# Fitting a nanobody to a Pseudomonas phage ABA sandwich domain

A tryptophan sits at the heart of this binding site, on a face of β-strands bordered by charged and polar side chains. The target is a phage ABA sandwich domain-containing protein from Pseudomonas, and the binder is a nanobody. Every structure and outcome here comes from computational prediction of the interface, not from measurement.

Target sequence: MDDREMLYLAAEAAGLRCNGHYPDKNGYVCLSSHTFSSGYFSPLDFNTGHALILQARLGISIDMNVVTERGFQTGWVQAYHDDGRACEDVTGGRAESAICRAIVRAAAAIREARP

Starting nanobody: EVQLVESGGGLVQPGGSLRLSCAASGYTVSTNNNGWYRQAPGKGREFVAAIFSGGDTLYADSVKGRFTISRDNSKNTVYLQMNSLRAEDTAVYYCAALIKDDGPKTYWGQGTQVTVSS

The two are predicted to dock like this:
Amino acid sequence: MDDREMLYLAAEAAGLRCNGHYPDKNGYVCLSSHTFSSGYFSPLDFNTGHALILQARLGISIDMNVVTERGFQTGWVQAYHDDGRACEDVTGGRAESAICRAIVRAAAAIREARP
Amino acid sequence: EVQLVESGGGLVQPGGSLRLSCAASGYTVSTNNNGWYRQAPGKGREFVAAIFSGGDTLYADSVKGRFTISRDNSKNTVYLQMNSLRAEDTAVYYCAALIKDDGPKTYWGQGTQVTVSS
């Protein structure tokens, strides 16, 4: 599953209407301002806060074991729900990206579990 | 009281294998999240592997395909099978646990030394 499909499924899980016309790998589709002030859905970018919207709408729980030493982070994040879950290791020394990706992957899994 | 006791470290040649054990007490391994971290001389700790309450596993890219995390629920023990060892795997290895409903506290073992050298 590539990032475009993952993001589309995550948006669908949360009841977001994706335009689908011009996705990129980090963000997807201008949703003509129904939910987001910018008019697009970019949950993998931790600066947008869009992953938290997914988490809140879907009731996704987070467990994590993140160790910080001298500003460098390592460990893991698990996002989970009865109908979907995902695990990410912390790469690049910052947990925020792993958290966002785990939430998005869990949301996509929730959508795939629907009939 | 939660305790984690690592064992199985030692000196091994490159390409060799070791199996680390983490004997846990004060909680149930199978219903919680357990993992391994390591710390090489002069470096910070880094994540190695985790086994989650549901049985899923996760590995750092540097060890994927060479290391296997597992558990034996009857012994309340977590294992790390390390194959194809390299000099860069030399480190103190720590068992870690995150226990449900016990807050955000990570529990650590004392560490066991693994040395990979000719």

Numbering is sequential along each chain rather than by an antibody scheme. At the start, binder Asn33, Phe47, Ala50, Phe52, Leu58 and Leu98 surround that tryptophan, target Trp76. Each trial makes substitutions in the binder and is compared with the baseline, the best design so far, which changes only when a variant beats it.

## The rim of Trp76 and the Asn65 strand

Trial 1. What do L58W, L98Y and T106E do together? Binder Leu58 lies against target Trp76, Cys87, Glu88 and Asp89, Leu98 meets target Trp76, and Thr106 hydrogen-bonds to target Asn65.

Prediction: The variant comes out far behind, with no reliable binding pose. Two bulky rings may crowd the tryptophan, though the added charge could also contribute.

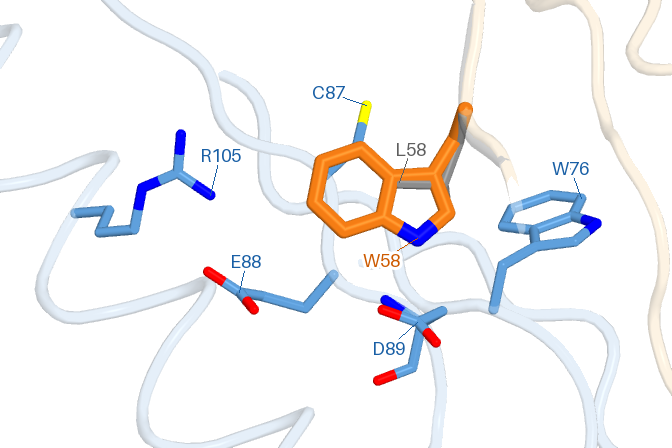
L58W overlaid on the baseline pose near target Trp76, Cys87, Glu88 and Asp89, with the old side chain gray, the new one orange and target residues blue. Here and below, any dashes link polar atoms that lie close in one sampled model; a bond that most other predictions lack is treated as absent in the text.

Trial 2. How do N33Q, G54L and D56S fare? Binder Asn33 rests on target Trp76, Gly54 grazes target Arg85, and Asp56 forms a salt bridge with that arginine.

Prediction: Binding is predicted to be much weaker, and the complex becomes uncertain. Removing the charge pair and lengthening residue 33 are both plausible causes.

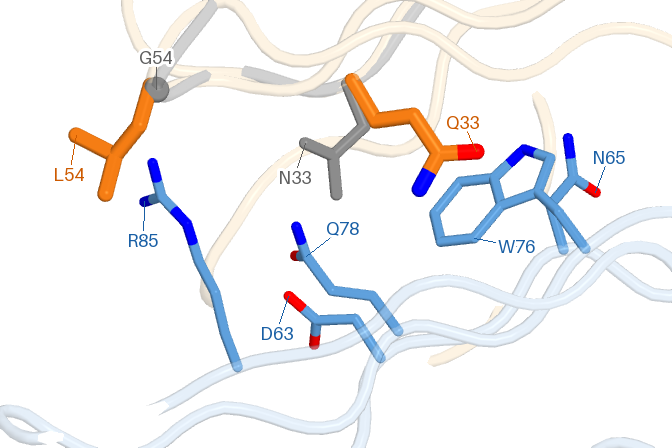
N33Q and G54L overlaid on the baseline pose, near target Trp76 and Arg85.

Trial 3. What follows from T28S, P104I and T106Q? Binder Thr28 and Pro104 make no lasting target contact, while Thr106 hydrogen-bonds to target Asn65.

Prediction: These substitutions are expected to enhance affinity greatly, and they enter the baseline. Gln106 keeps the bond and also packs against target Asn65, although binder Tyr37 loses a bond there. Ser28 stays clear, and Ile104 brushes target Asp63. Binder Leu98 and Lys100 now reach that aspartate, the lysine through a salt bridge, so replacing the rigid proline may let CDR3 settle closer.

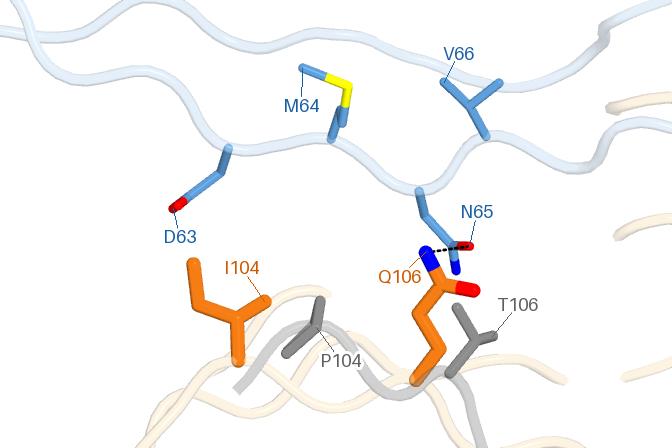
T106Q and P104I beside target Asp63 and Asn65.

## CDR2 and the Cys87 strand

Trial 4. What about N33M, A50L and L58K? Binder Asn33 and Ala50 touch target Trp76, and Leu58 covers target Cys87, Glu88 and Asp89.

Prediction: The design falls far behind and cannot be placed with confidence. Larger side chains at 33 and 50 may leave the tryptophan too little room.

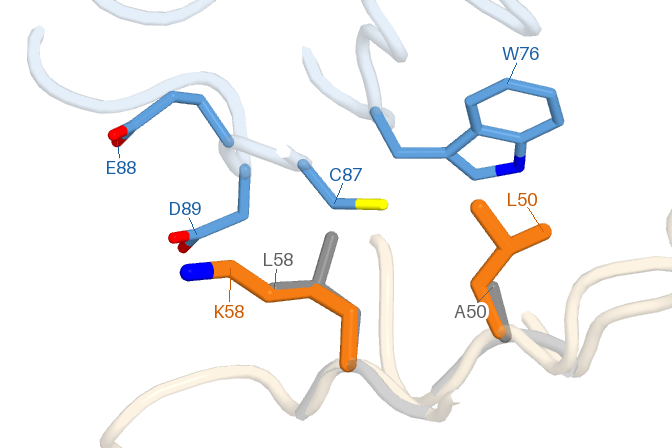
L58K and A50L overlaid on the baseline pose, near target Trp76 and Glu88.

Trial 5. What is the effect of L58Q and Y59D? Binder Leu58 spans target Cys87 to Asp89, and Tyr59 just reaches target Asp89.

Prediction: A large drop in affinity is expected, with no dependable pose. Glutamine offers less nonpolar surface than leucine, and the new aspartate may repel target Asp89.

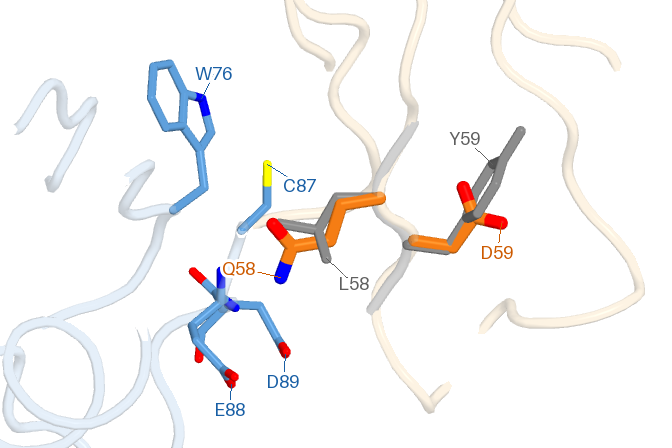
L58Q and Y59D overlaid on the baseline pose, near target Cys87, Glu88 and Asp89.

Trial 6. Where do F52A, Y59F and L98F lead? Binder Phe52 contacts target Trp76, Gln78 and Cys87, Tyr59 skims target Asp89, and Leu98 meets target Asp63 and Trp76.

Prediction: Predicted binding is far weaker, and no convincing complex forms. Taking bulk from one side of the tryptophan while adding it to another may spoil the fit.

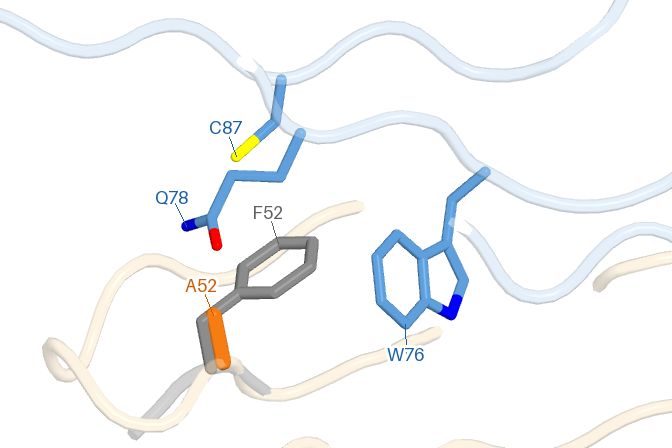
F52A overlaid on the baseline pose, near target Trp76, Gln78 and Cys87.

## The edge from Asp63 to Arg85

Trial 7. What happens with S53R and G54F? Binder Ser53 has no stable partner, and Gly54 only grazes target Arg85.

Prediction: The pair comes out ahead and is carried forward. Arg53 forms a salt bridge with target Asp63, and both packs against and hydrogen-bonds to target Tyr80. Phe54 lies on target Gln78, Tyr80 and Arg85, while binder Asp56 regains its bridge to that arginine. The gain probably comes from covering unused surface with a complementary charge and a flat ring.

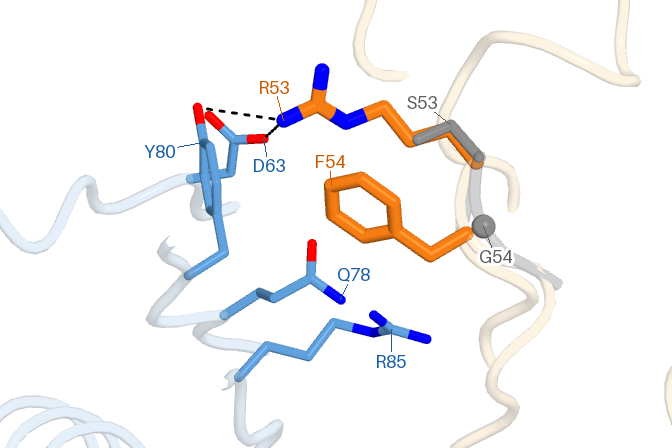
G54F and S53R among target Asp63, Gln78, Tyr80 and Arg85.

Trial 8. How do N33L, R53Q and Y59F compare? Binder Asn33 touches target Trp76, Arg53 engages target Asp63 and Tyr80, and Tyr59 skims target Asp89.

Prediction: They are expected to reduce affinity. Leu33 and Phe59 keep the old contacts, but Gln53 trades the arginine's partners for a hydrogen bond to target Gln78, which binder Phe54 leaves. The missing positive charge is a likely cost.

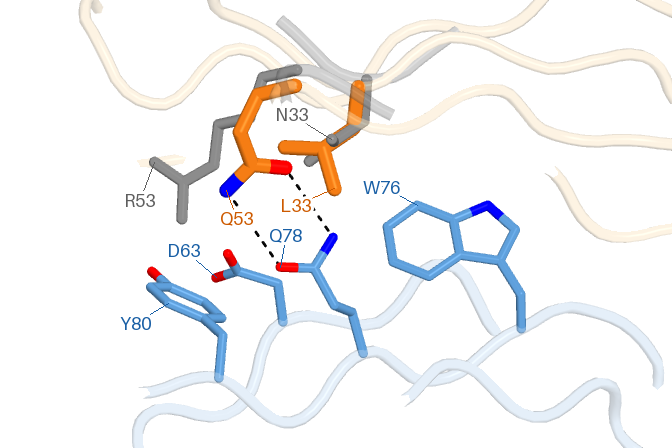
N33L and R53Q near target Asp63, Trp76, Gln78 and Tyr80.

Trial 9. What comes of F52S and Y59T? Binder Phe52 sits against target Trp76, Gln78 and Cys87, and Tyr59 lies at the fringe of target Asp89.

Prediction: Predicted binding is about the same, so the baseline stays. Thr59 loses touch with the target. Ser52 and binder Asp56 hydrogen-bond to target Gln78, and binder Asn33 to target Asp63. These polar links may make up for the missing ring.

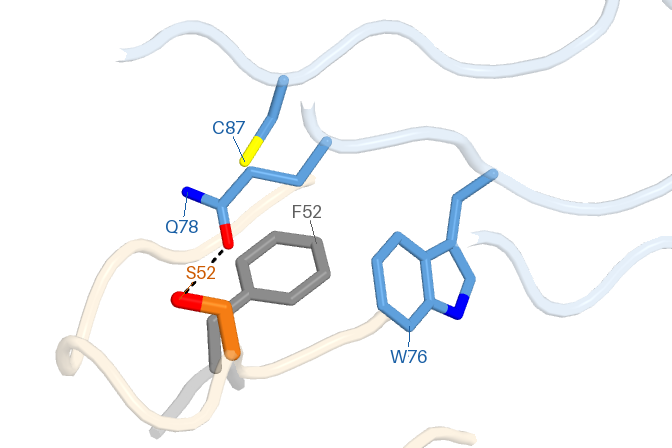
F52S beside target Trp76, Gln78 and Cys87.

Trial 10. What do F54Y, L58I and L98D bring? Binder Phe54 covers target Gln78, Tyr80 and Arg85, Leu58 covers target Cys87 to Asp89, and Leu98 meets target Asp63 and Trp76.

Prediction: This variant comes out behind. Tyr54 and Ile58 keep the same partners, but Asp98 makes only glancing contacts, and binder Lys100 loses its bonds to target Asp63 and Tyr80. An acid so near the target's aspartate probably unsettles CDR3.

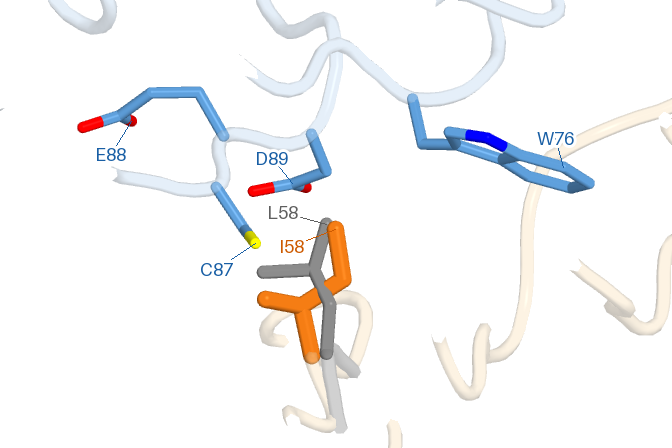
L58I against target Cys87, Glu88 and Asp89.

Trial 11. And R53K, D56S and L98I? Binder Arg53 and Asp56 form salt bridges with target Asp63 and Arg85 respectively, and Leu98 contacts target Asp63 and Trp76.

Prediction: Weaker binding is predicted. Lys53 hardly reaches target Asp63 or Tyr80, Ser56 has no partner, and Ile98 shifts to target Asn65. The loss of both bridges is a likely reason, and suggests that charge at 53 needs the right reach and shape too.

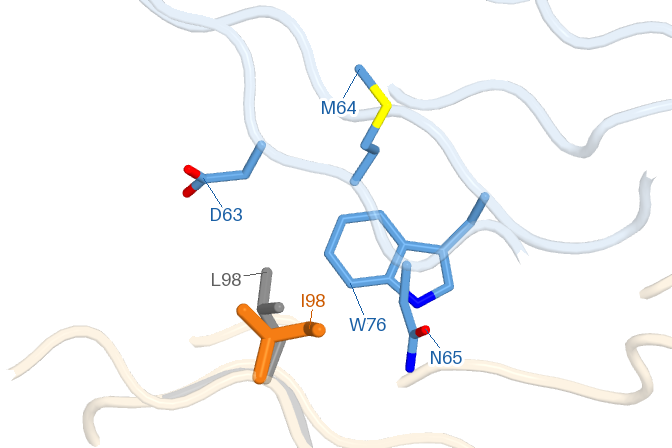
L98I near target Asp63, Asn65 and Trp76.

## CDR1 and CDR3 around Trp76

Trial 12. What results from N33R and F52Y? Binder Asn33 and Phe52 both touch target Trp76, and Phe52 also meets target Gln78 and Cys87.

Prediction: Affinity is expected to fall sharply, and the binding pose is unresolved. A long arginine and an extra hydroxyl may be hard to accommodate beside the tryptophan.

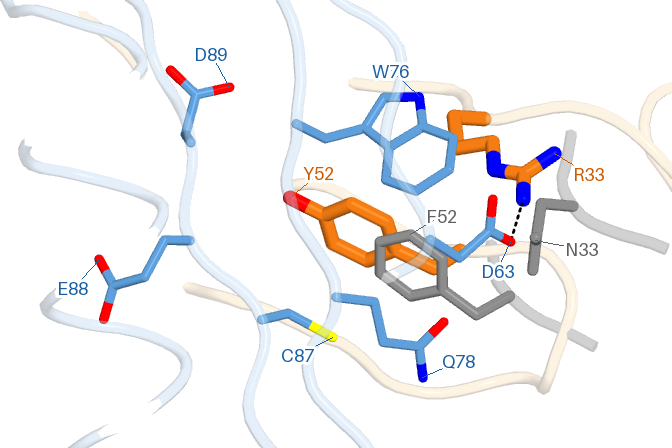
F52Y and N33R overlaid on the baseline pose, near target Trp76, Gln78 and Cys87.

Trial 13. How does the binder respond to N32Y, N34H and Q106T? Its Asn32 and Asn34 have no regular target contact, while Gln106 packs against and hydrogen-bonds to target Asn65.

Prediction: Predicted binding is stronger, and this becomes the baseline. Tyr32 and His34 stay off the target, and the restored Thr106 only brushes target Asn65. Binder Asn33 gains a hydrogen bond to target Gln78 and Tyr37 regains one to target Asn65, while Arg53 leaves target Tyr80. The new residues' own contacts do not explain the gain, which may reflect a reshaped CDR1.

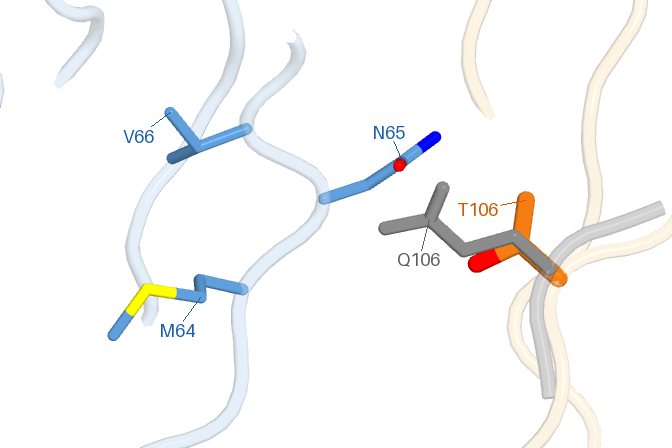
Q106T beside target Met64, Asn65 and Val66.

Trial 14. What changes with F54Y, D56A and L98Y? Binder Phe54 lies on target Gln78 and Arg85, Asp56 pairs with that arginine, and Leu98 meets target Asp63 and Trp76.

Prediction: The result is far behind the baseline. Tyr54 and Ala56 only skim target Arg85, and Tyr98 keeps target Trp76 but exchanges Asp63 for Asn65. Losing both the packing and the salt bridge at the arginine probably matters.

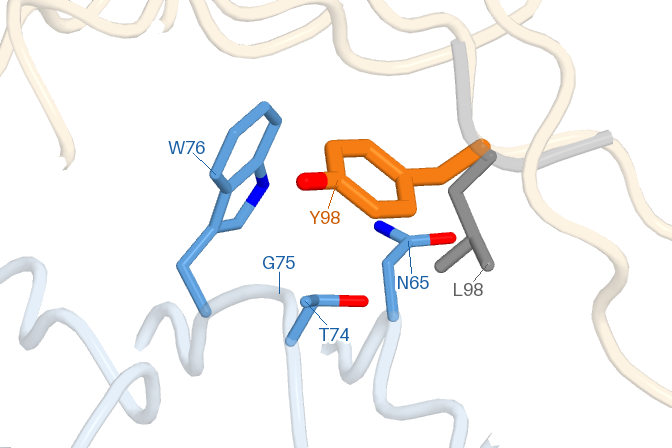
L98Y near target Asn65 and Trp76, with the old binder overlaid on the new pose.

Trial 15. How do F52I, L98V and T106N perform? Binder Phe52 contacts target Trp76, Gln78 and Cys87, Leu98 touches target Asp63 and Trp76, and Thr106 brushes target Asn65.

Prediction: Reduced affinity is expected. Ile52 keeps the same partners, and Asn106 hydrogen-bonds to target Asn65 as binder Tyr37 loses a bond there. Val98 slips from target Asp63 to Asn65, and binder Arg53 loses its salt bridge, so a looser hold on that aspartate may be responsible.

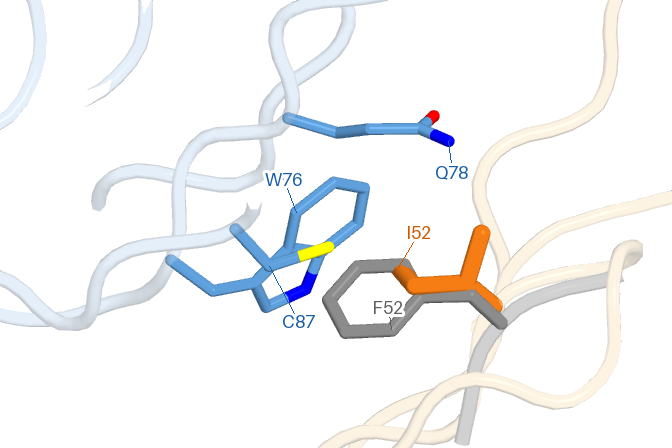
F52I against target Trp76, Gln78 and Cys87.

Trial 16. What follows F52S, F54P and L98N? Binder Phe52 meets target Trp76, Gln78 and Cys87, Phe54 meets target Gln78 and Arg85, and Leu98 meets target Asp63 and Trp76.

Prediction: Binding is much weaker in the model. Ser52 retains only target Trp76, Pro54 only target Arg85, and Asn98 hydrogen-bonds to the backbone of target Met64. Binder Asn33, Arg53 and Lys100 each lose a polar link. Since Ser52 is tolerated in trial 9, the other substitutions or the combined loss of nonpolar surface are likelier causes.

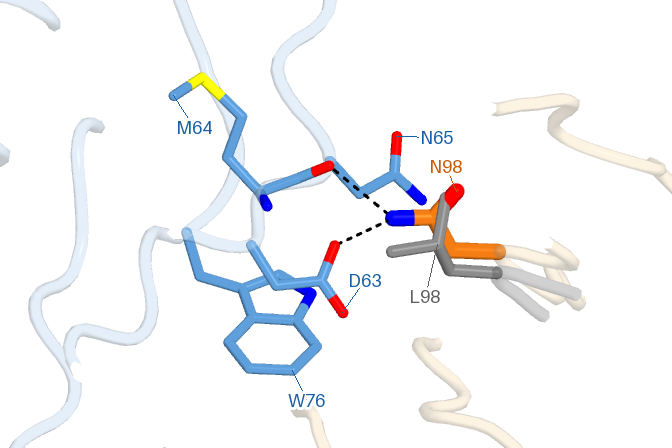
L98N near target Asp63, Met64 and Trp76.

## The Gln78 strand and its neighbors

Trial 17. What do N33G, F54Y and D56Q do? Binder Asn33 rests on target Trp76 and hydrogen-bonds to target Gln78, Phe54 covers target Gln78 and Arg85, and Asp56 pairs with the arginine.

Prediction: The variant lands far behind, without a trustworthy pose. Glycine cannot supply the side-chain hydrogen bond, nor glutamine the salt bridge, and either loss could contribute.

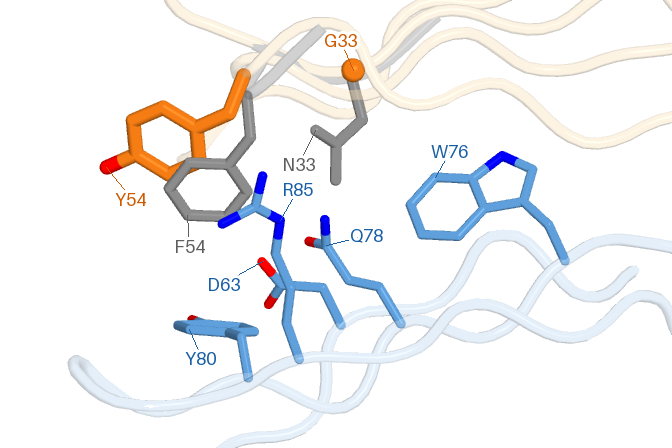
F54Y and N33G overlaid on the baseline pose, near target Trp76, Gln78 and Arg85.

Trial 18. Where do F54Y, L58K and K100Y leave the design? Binder Phe54 touches target Gln78 and Arg85, Leu58 spans target Cys87 to Asp89, and Lys100 bridges to target Asp63 and hydrogen-bonds to target Tyr80.

Prediction: Its predicted binding is weaker. Tyr54 loses target Gln78, and Tyr100 contacts target Asp63 with a hydrogen bond in place of the salt bridge. Lys58 lies close to target Arg105, so like-charge repulsion may offset the appeal of the acids nearby.

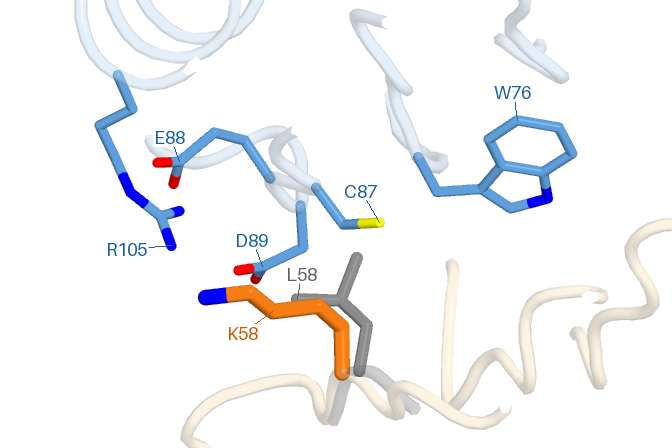
L58K near target Cys87, Glu88, Asp89 and Arg105.

Trial 19. What is the effect of N33Y and L98M? Binder Asn33 engages target Trp76 and Gln78, and Leu98 touches target Asp63 and Trp76.

Prediction: The pair is expected to reduce affinity severely, leaving the pose in doubt. Tyrosine may be too large for the asparagine's niche, though methionine's share is unknown.

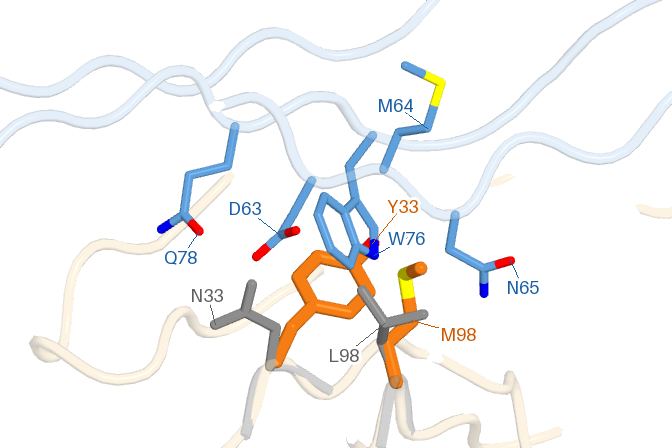
L98M and N33Y overlaid on the baseline pose, near target Asp63, Trp76 and Gln78.

## What this target wants

The best design overall comes from trial 13 and carries T28S, N32Y, N34H, S53R, G54F and P104I. Its interface is confidently modelled, and its predicted binding is far stronger than the starting design's.

Final nanobody: EVQLVESGGGLVQPGGSLRLSCAASGYSVSTYNHGWYRQAPGKGREFVAAIFRFGDTLYADSVKGRFTISRDNSKNTVYLQMNSLRAEDTAVYYCAALIKDDGIKTYWGQGTQVTVSS

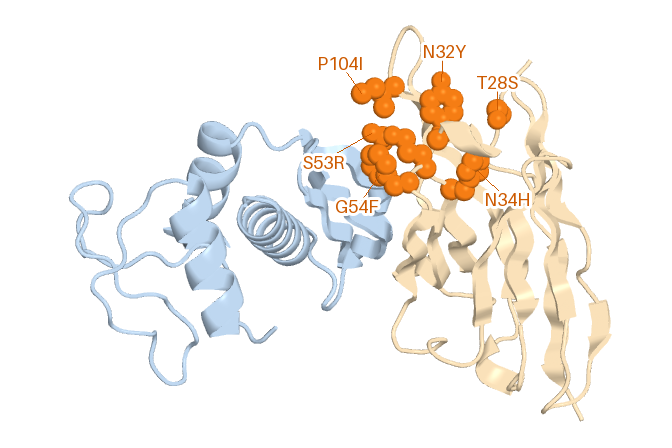
The final complex, with the target pale blue, the binder pale orange and side chains that differ from the start as orange spheres.

The predictions favor a close fit around target Trp76, with a compact amide at binder position 33, alanine at 50 and leucine at 98, plus leucine at 58 along the neighboring strand. Phe52 suits this center, though serine can stand in when polar bonds form nearby. At the edges they favor binder Arg53 and Lys100 facing target Asp63, and Phe54 and Asp56 facing target Arg85.

The binder's framework, never varied here, supplies the rest: Tyr37 bonds to target Asn65, Arg45 pairs with target Glu69, Phe47 lies along target Thr74 to Trp76, and Trp108 covers target Val67.

The predictions disfavor extra bulk around the tryptophan, an acid at binder position 98, lysine at 58 and removal of the edge salt bridges. Because every trial combines substitutions, these preferences are inferred from patterns, and none is established for a single residue.